The target is a type II toxin-antitoxin system RelE/ParE family toxin from Planctomycetales.

Target sequence: MSRRVSLTDRARRQLDDAAEWWSKNRSAEQAERWADLFTQAILDLGESAQRQPRARESKSLPIELRELLFGLGKKPSHRALFAIRPDQVVVYAIRHVSQSDVGIDDL

Starting nanobody, numbered sequentially rather than by an antibody scheme: QVQLVESGGGLVQSGDSLRLSCTASGRTFSIYYMGWYRQAPGKRRELVADINLGGLTVYADSVKGRFTISRDNTKDTVYLQMNSLKPEDTAVYYCNALEFRTFREYWGKGTQVTVSS

Nothing here was measured: structures and outcomes alike are computed predictions.

Relative to the starting nanobody, Tyr33→Phe + Arg101→Thr greatly weakens the predicted association. The binder's Tyr33 hydrogen-bonds to the backbone of target Val5, while its Arg101 forms salt bridges with target Glu32 and Asp36. The variant gives up both the hydroxyl and the charge, and has no reliable docking arrangement. Either loss could be responsible.

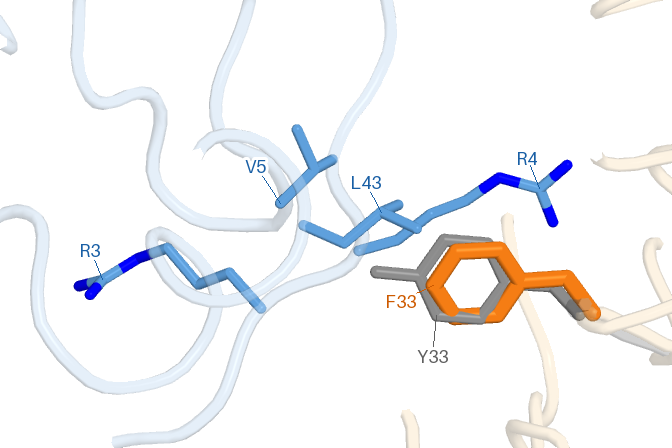
Tyr33→Phe overlaid on the earlier pose, with the old side chain in gray, the new one in orange, and target Arg3, Arg4, Val5 and Leu43 in blue. Dashes in these pictures mark polar contacts in a single prediction; the text follows the consensus of the predictions, so the two can differ.

With Arg101→Gly + Phe103→Leu, the target is expected to be held far more weakly. The binder's Phe103 normally nestles among target Leu7, Arg12, Leu15, Thr39, Ile42 and Leu43. Leucine may underfill this largely hydrophobic patch, and glycine cannot replace arginine's salt bridges, but the modelled complex is too uncertain to inspect.

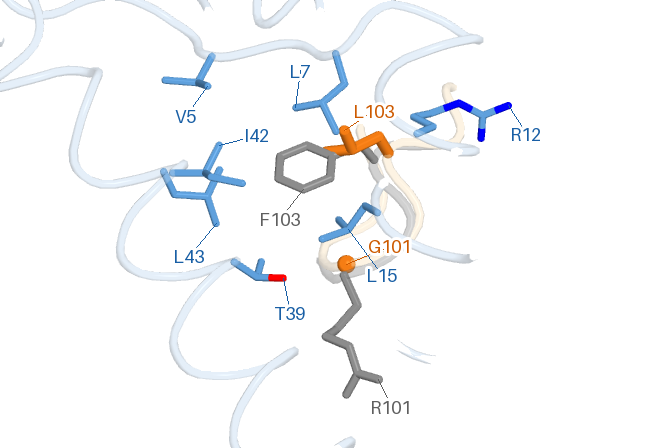
Arg101→Gly + Phe103→Leu overlaid on the earlier pose, near target Leu7, Leu15, Ile42 and Leu43.

Try Arg104→Ile, and modelled binding rises. The original arginine sits close to target Arg12, putting positive charges side by side. Isoleucine rests against that same residue, so the gain plausibly comes from trading repulsion for nonpolar contact. This variant becomes the current lead.

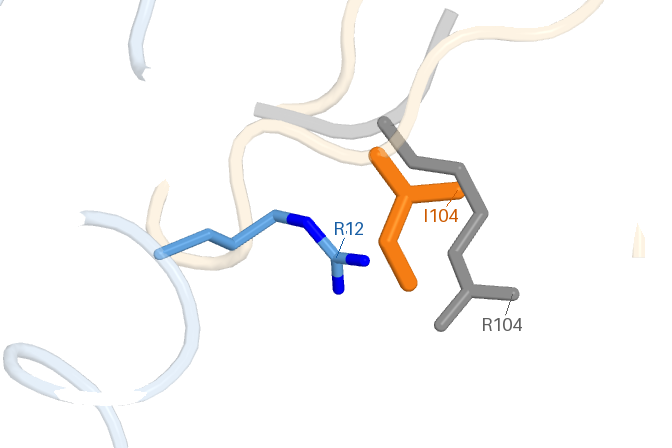
Arg104→Ile beside target Arg12.

The Phe100→Leu + Ile104→Phe variant's predicted affinity decreases sharply. Leucine at 100 still meets target Leu43 but loses the ring's contact with Thr39, while phenylalanine at 104 stays against target Arg12. Binder Val58 also parts from target Ser2. Thinner coverage of the helix could explain the drop, as could the extra bulk at 104.

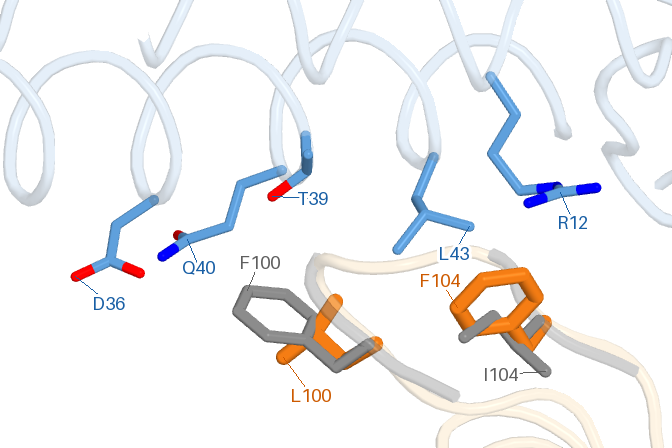
Phe100→Leu + Ile104→Phe with target Arg12, Thr39 and Leu43.

Introducing Tyr33→Glu + Asp50→Glu greatly lowers the computed affinity. In the current lead, Tyr33 lies against target Arg4 and Leu43, and Asp50 pairs with the charge of that arginine. More acid near an arginine sounds attractive, yet no credible complex emerges, suggesting that shape and reach matter alongside charge.

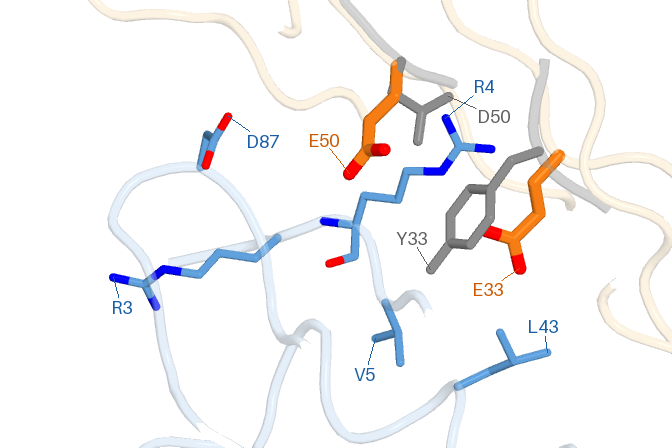
Tyr33→Glu + Asp50→Glu overlaid on the earlier pose, near target Arg4, Val5 and Leu43.

Relative to the current lead, Phe103→Lys severely weakens the modelled association. This substitution alone leaves the binder without a dependable placement. The likely reason is that a flexible, charged side chain is a poor substitute for an aromatic ring among the target's leucines and isoleucine, where burying a charge is costly.

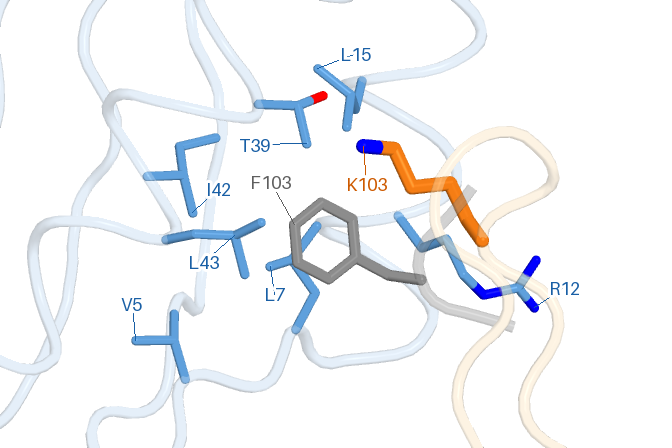
Phe103→Lys overlaid on the earlier pose, among target Leu7, Arg12, Leu15, Ile42 and Leu43.

Should Thr102→Tyr + Ile104→Glu be adopted, the predicted hold on the target will be much looser. Binder Thr102 only grazes target Arg12, whereas Ile104 leans on it. Glutamate could in principle pair with that arginine, but no trustworthy structure supports this. Lost nonpolar contact and crowding by tyrosine are both possible causes.

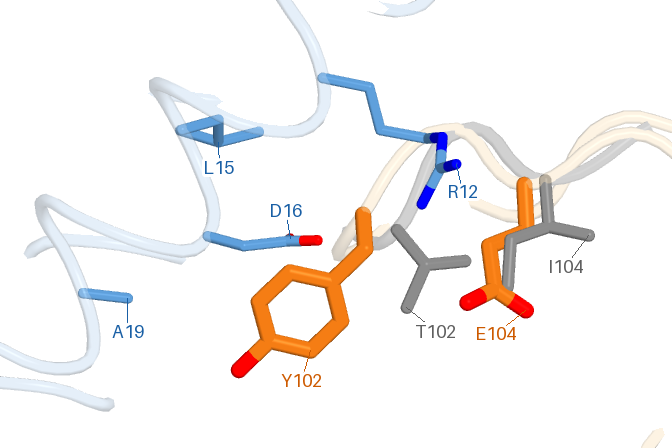
Thr102→Tyr + Ile104→Glu with target Arg12, Leu15, Asp16 and Ala19.

With Tyr32→Asn + Leu98→Gln, binding rises, according to the model. Asparagine at 32 preserves the contact with target Leu43. Glutamine at 98 exchanges leucine's packing against target Arg4 for a hydrogen bond to the Val5 backbone. Meanwhile, binder Phe100 gains contact with target Asp36, and binder Arg101 loses its packing against target Ala35 and Asp36. An amide suits the polar backbone of a strand, which may explain the gain, though neither substitution is tested alone. Both carry forward.

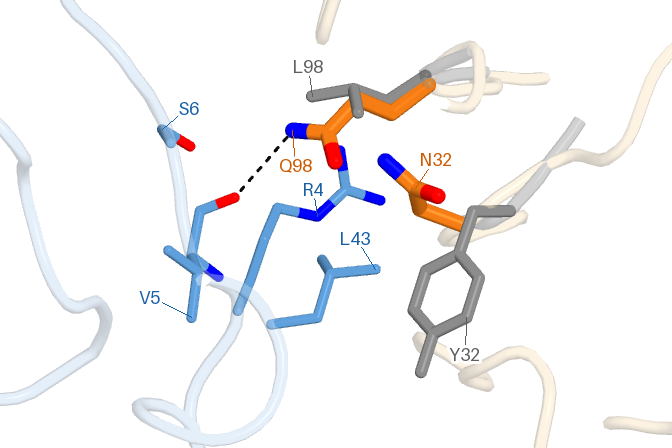
Tyr32→Asn + Leu98→Gln with target Arg4, Val5, Ser6 and Leu43.

The Asn96→Thr variant's computed affinity is roughly maintained. Asparagine hydrogen-bonds to target Arg4, which threonine hardly reaches, and binder Arg101 picks up packing against target Glu32. The hydrogen bond appears dispensable, or its loss is offset. The current lead keeps Asn96.

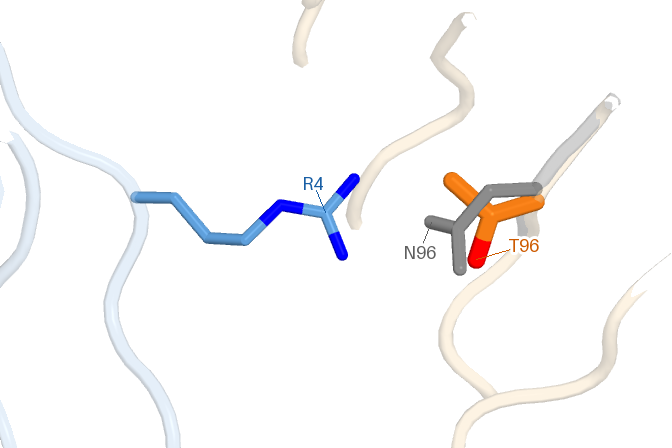
Asn96→Thr beside target Arg4.

Introducing Asn32→Leu + Phe100→His lowers predicted affinity steeply. In the current lead, position 32 touches target Leu43 and position 100 covers target Asp36 and Thr39. The smaller, more polar histidine may suit that helix less well, but the variant cannot be placed with confidence, and leucine may share the blame.

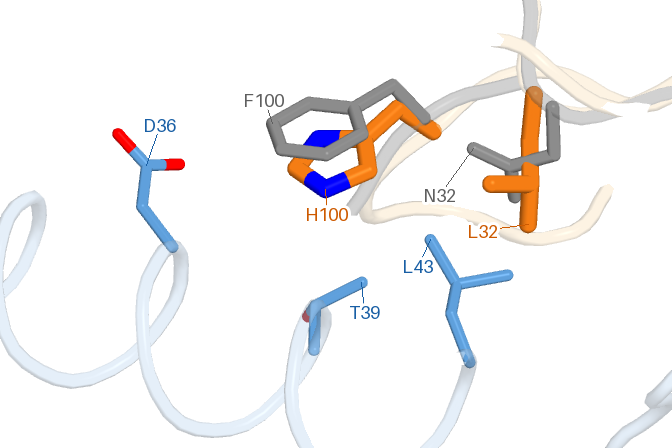
Asn32→Leu + Phe100→His with target Asp36, Thr39 and Leu43.

Compared with the current lead, Tyr33→Gln + Asn96→Glu weakens the predicted association. Glutamine keeps the hydrogen bond to target Val5, glutamate forms a salt bridge with target Arg4, and binder Tyr37 adds a hydrogen bond to that arginine. However, position 33 loses target Leu43, and binder Ile104 leaves target Arg12. The new polar contacts apparently do not repay the lost packing.

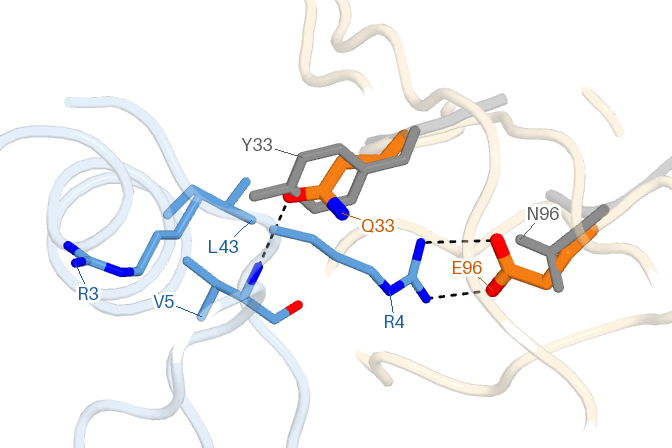
Tyr33→Gln + Asn96→Glu with target Arg3, Arg4, Val5 and Leu43.

Adopt Asn32→Met + Thr102→Glu, and the target is expected to be held far less tightly. The old residues make modest contacts, with position 32 against target Leu43 and position 102 brushing target Arg12. Both replacements look chemically compatible with those neighbors, yet no convincing complex results. The contacts do not explain this one.

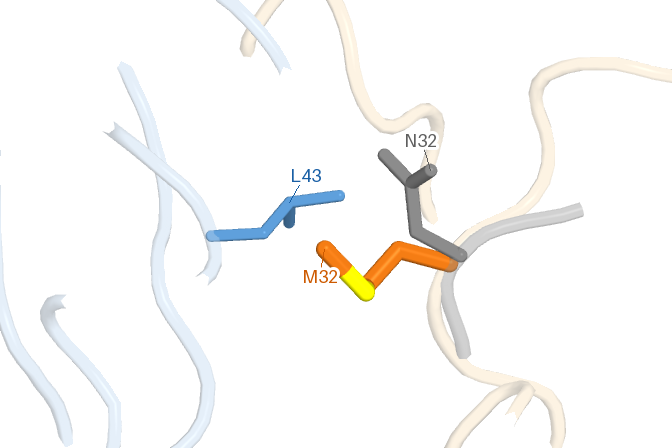
Asn32→Met overlaid on the earlier pose, beside target Leu43.

Try Leu53→Lys + Phe100→Tyr, and computed binding rises. Tyrosine keeps an aromatic ring on target Thr39, reaches Leu43 and hydrogen-bonds to Asp36. Binder Arg101 also regains its packing against target Ala35 and Asp36. Position 53 has no consistent target contact before or after, so the new hydroxyl is an appealing explanation, although a contribution from lysine cannot be excluded. Both substitutions join the current lead.

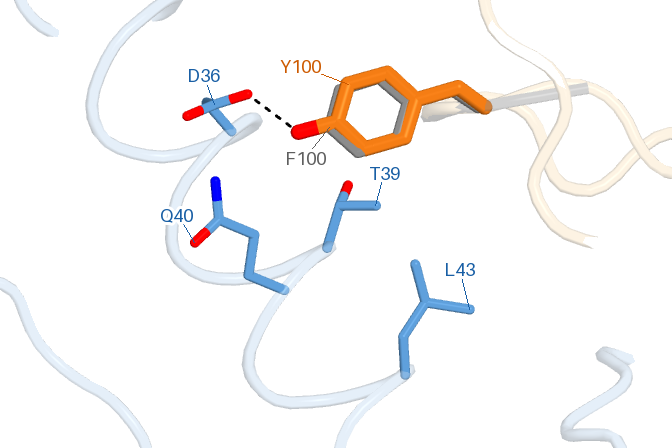
Phe100→Tyr with target Asp36, Thr39, Gln40 and Leu43.

The Asn32→Asp + Phe103→Val variant's modelled affinity decreases greatly, and its position on the target becomes uncertain. Valine is probably too short to fill the hydrophobic patch that phenylalanine occupies, while aspartate would bring a charge next to target Leu43.

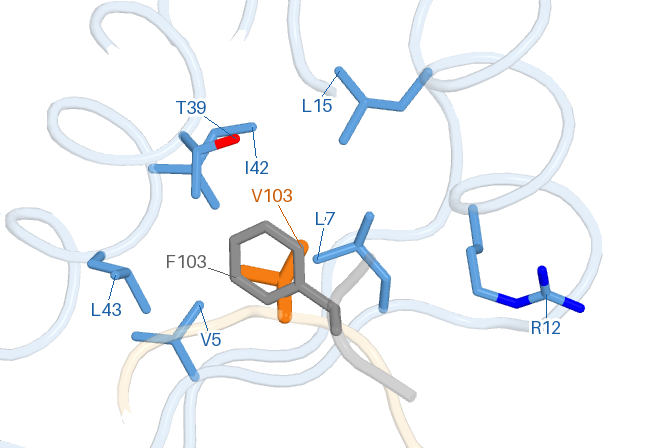
Phe103→Val among target Leu7, Leu15, Ile42 and Leu43.

Putting Tyr33→Phe + Leu56→Val into the binder markedly lowers its expected affinity. The ring at 33 stays on target Arg4 but loses both Leu43 and the hydrogen bond to Val5. Leucine at 56 contacts target Ser2 and Glu47, whereas the shorter valine merely skims Ser2. The missing hydroxyl and the reduced reach may both contribute.

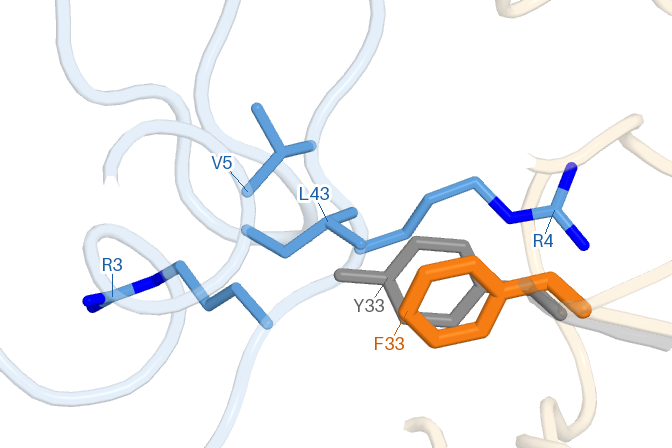
Tyr33→Phe with target Arg3, Arg4, Val5 and Leu43.

Relative to the current lead, Asp50→Thr + Arg101→Ile greatly weakens the computed association. The salt bridges to target Arg4, Glu32 and Asp36 disappear and the binder shifts, leaving threonine just within reach of target Arg12 and isoleucine against target Ala31. Binder Tyr33 also loses target Arg4 and Val5. Together, these charged residues seem to help set the binder's orientation.

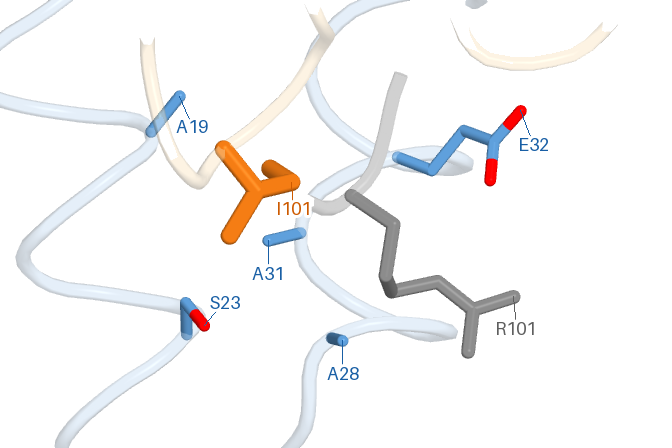
Arg101→Ile with the old binder overlaid on the new pose, near target Ala28, Ala31 and Glu32.

Should Tyr33→Asp be adopted, the model expects the target to be held more weakly. Aspartate scarcely meets target Arg4 and gives up tyrosine's contacts with Val5 and Leu43. Binder Asn32 loses that leucine too. Binder Tyr37, Asp50 and Val58 gain contacts around target Arg3 and Arg4, but these apparently cannot make up for the large ring and its hydrogen bond.

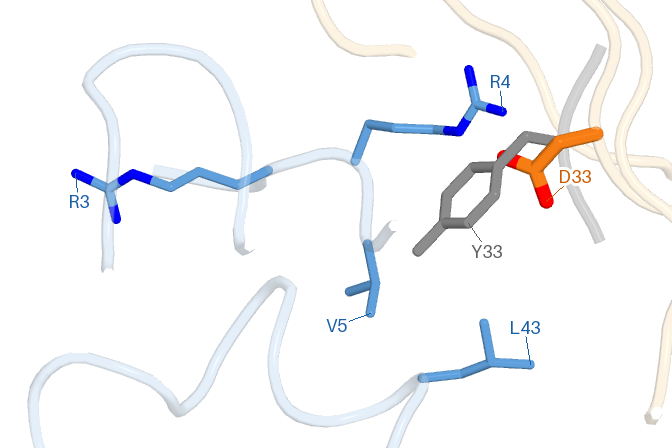
Tyr33→Asp with target Arg3, Arg4, Val5 and Leu43.

With Glu105→Gln, predicted binding drops sharply. Glutamate makes a salt bridge with target Arg4 and a hydrogen bond with Ser6, while glutamine has only glancing contact with either. Binder Tyr33 also loses target Val5 and Leu43, despite new contacts elsewhere. Since the two side chains are nearly the same size, the negative charge is probably what matters.

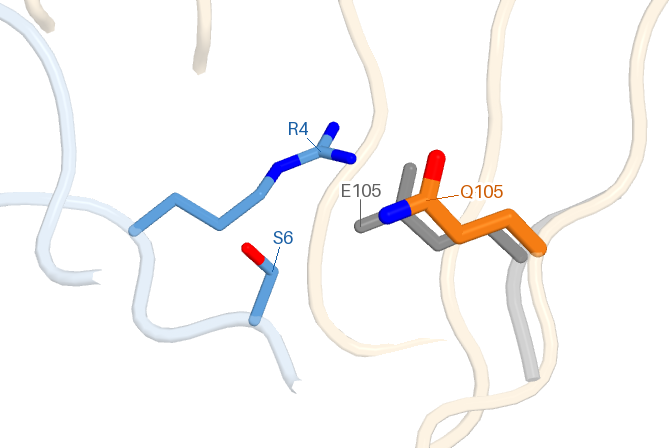
Glu105→Gln with target Arg4 and Ser6.

The Asn96→Tyr + Phe103→Leu variant's expected affinity decreases heavily, with no well-defined complex to examine. Tyrosine may crowd the spot where asparagine bonds to target Arg4, and leucine again removes the aromatic ring from the hydrophobic patch. Their effects cannot be separated.

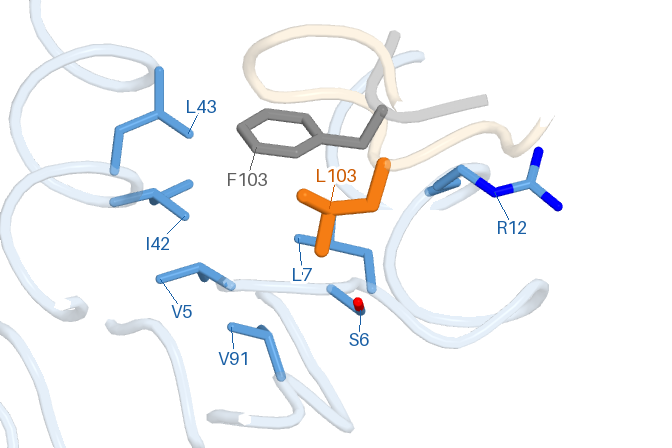
Phe103→Leu overlaid on the earlier pose, near target Leu7, Arg12, Ile42 and Leu43.

The best design overall carries Tyr32→Asn + Leu53→Lys + Leu98→Gln + Phe100→Tyr + Arg104→Ile. It is predicted to bind far better than the starting nanobody, with a confidently modelled interface.

Its sequence: QVQLVESGGGLVQSGDSLRLSCTASGRTFSINYMGWYRQAPGKRRELVADINKGGLTVYADSVKGRFTISRDNTKDTVYLQMNSLKPEDTAVYYCNAQEYRTFIEYWGKGTQVTVSS

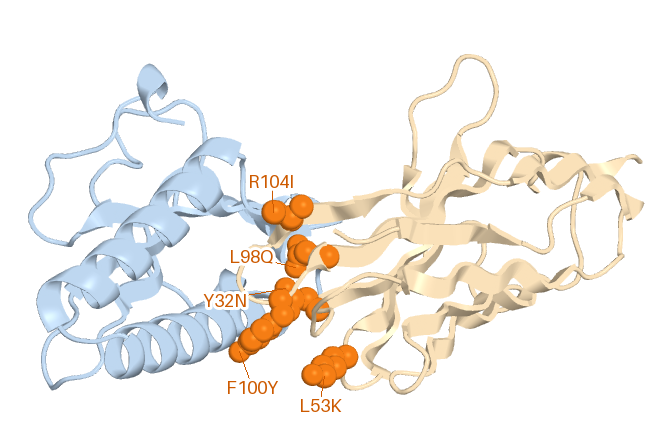
The whole final complex, with the target in pale blue, the binder in pale orange, and side chains that differ from the start as orange spheres.

Against the target's helices, the predictions favor aromatic packing with matched charges alongside. Binder Phe103 fills the patch around target Leu7, Leu15, Ile42 and Leu43, and every variant replacing it fares much worse. Position 100 appears best served by tyrosine, which offers both a ring and a hydrogen bond to target Asp36. Binder Arg101 complements target Glu32 and Asp36, though it is only ever changed alongside another residue. At 104, isoleucine is preferred to a positive charge facing target Arg12.

Along the target's N-terminal stretch, the predictions favor acids around Arg4 and hydrogen bonds to the Val5 backbone. Binder Glu105 and Asp50 supply the charge, with the cleaner evidence for Glu105. Binder Tyr33 and Gln98 supply the backbone bonds, and the tyrosine also lies against target Arg4 and Leu43. Position 96 tolerates either asparagine or threonine.

The modelled results argue against shrinking or charging the binder's Phe103, replacing its Tyr33, or neutralizing its salt bridges. They also caution against adding an acid simply because a target arginine is nearby, especially when doing so sacrifices existing packing.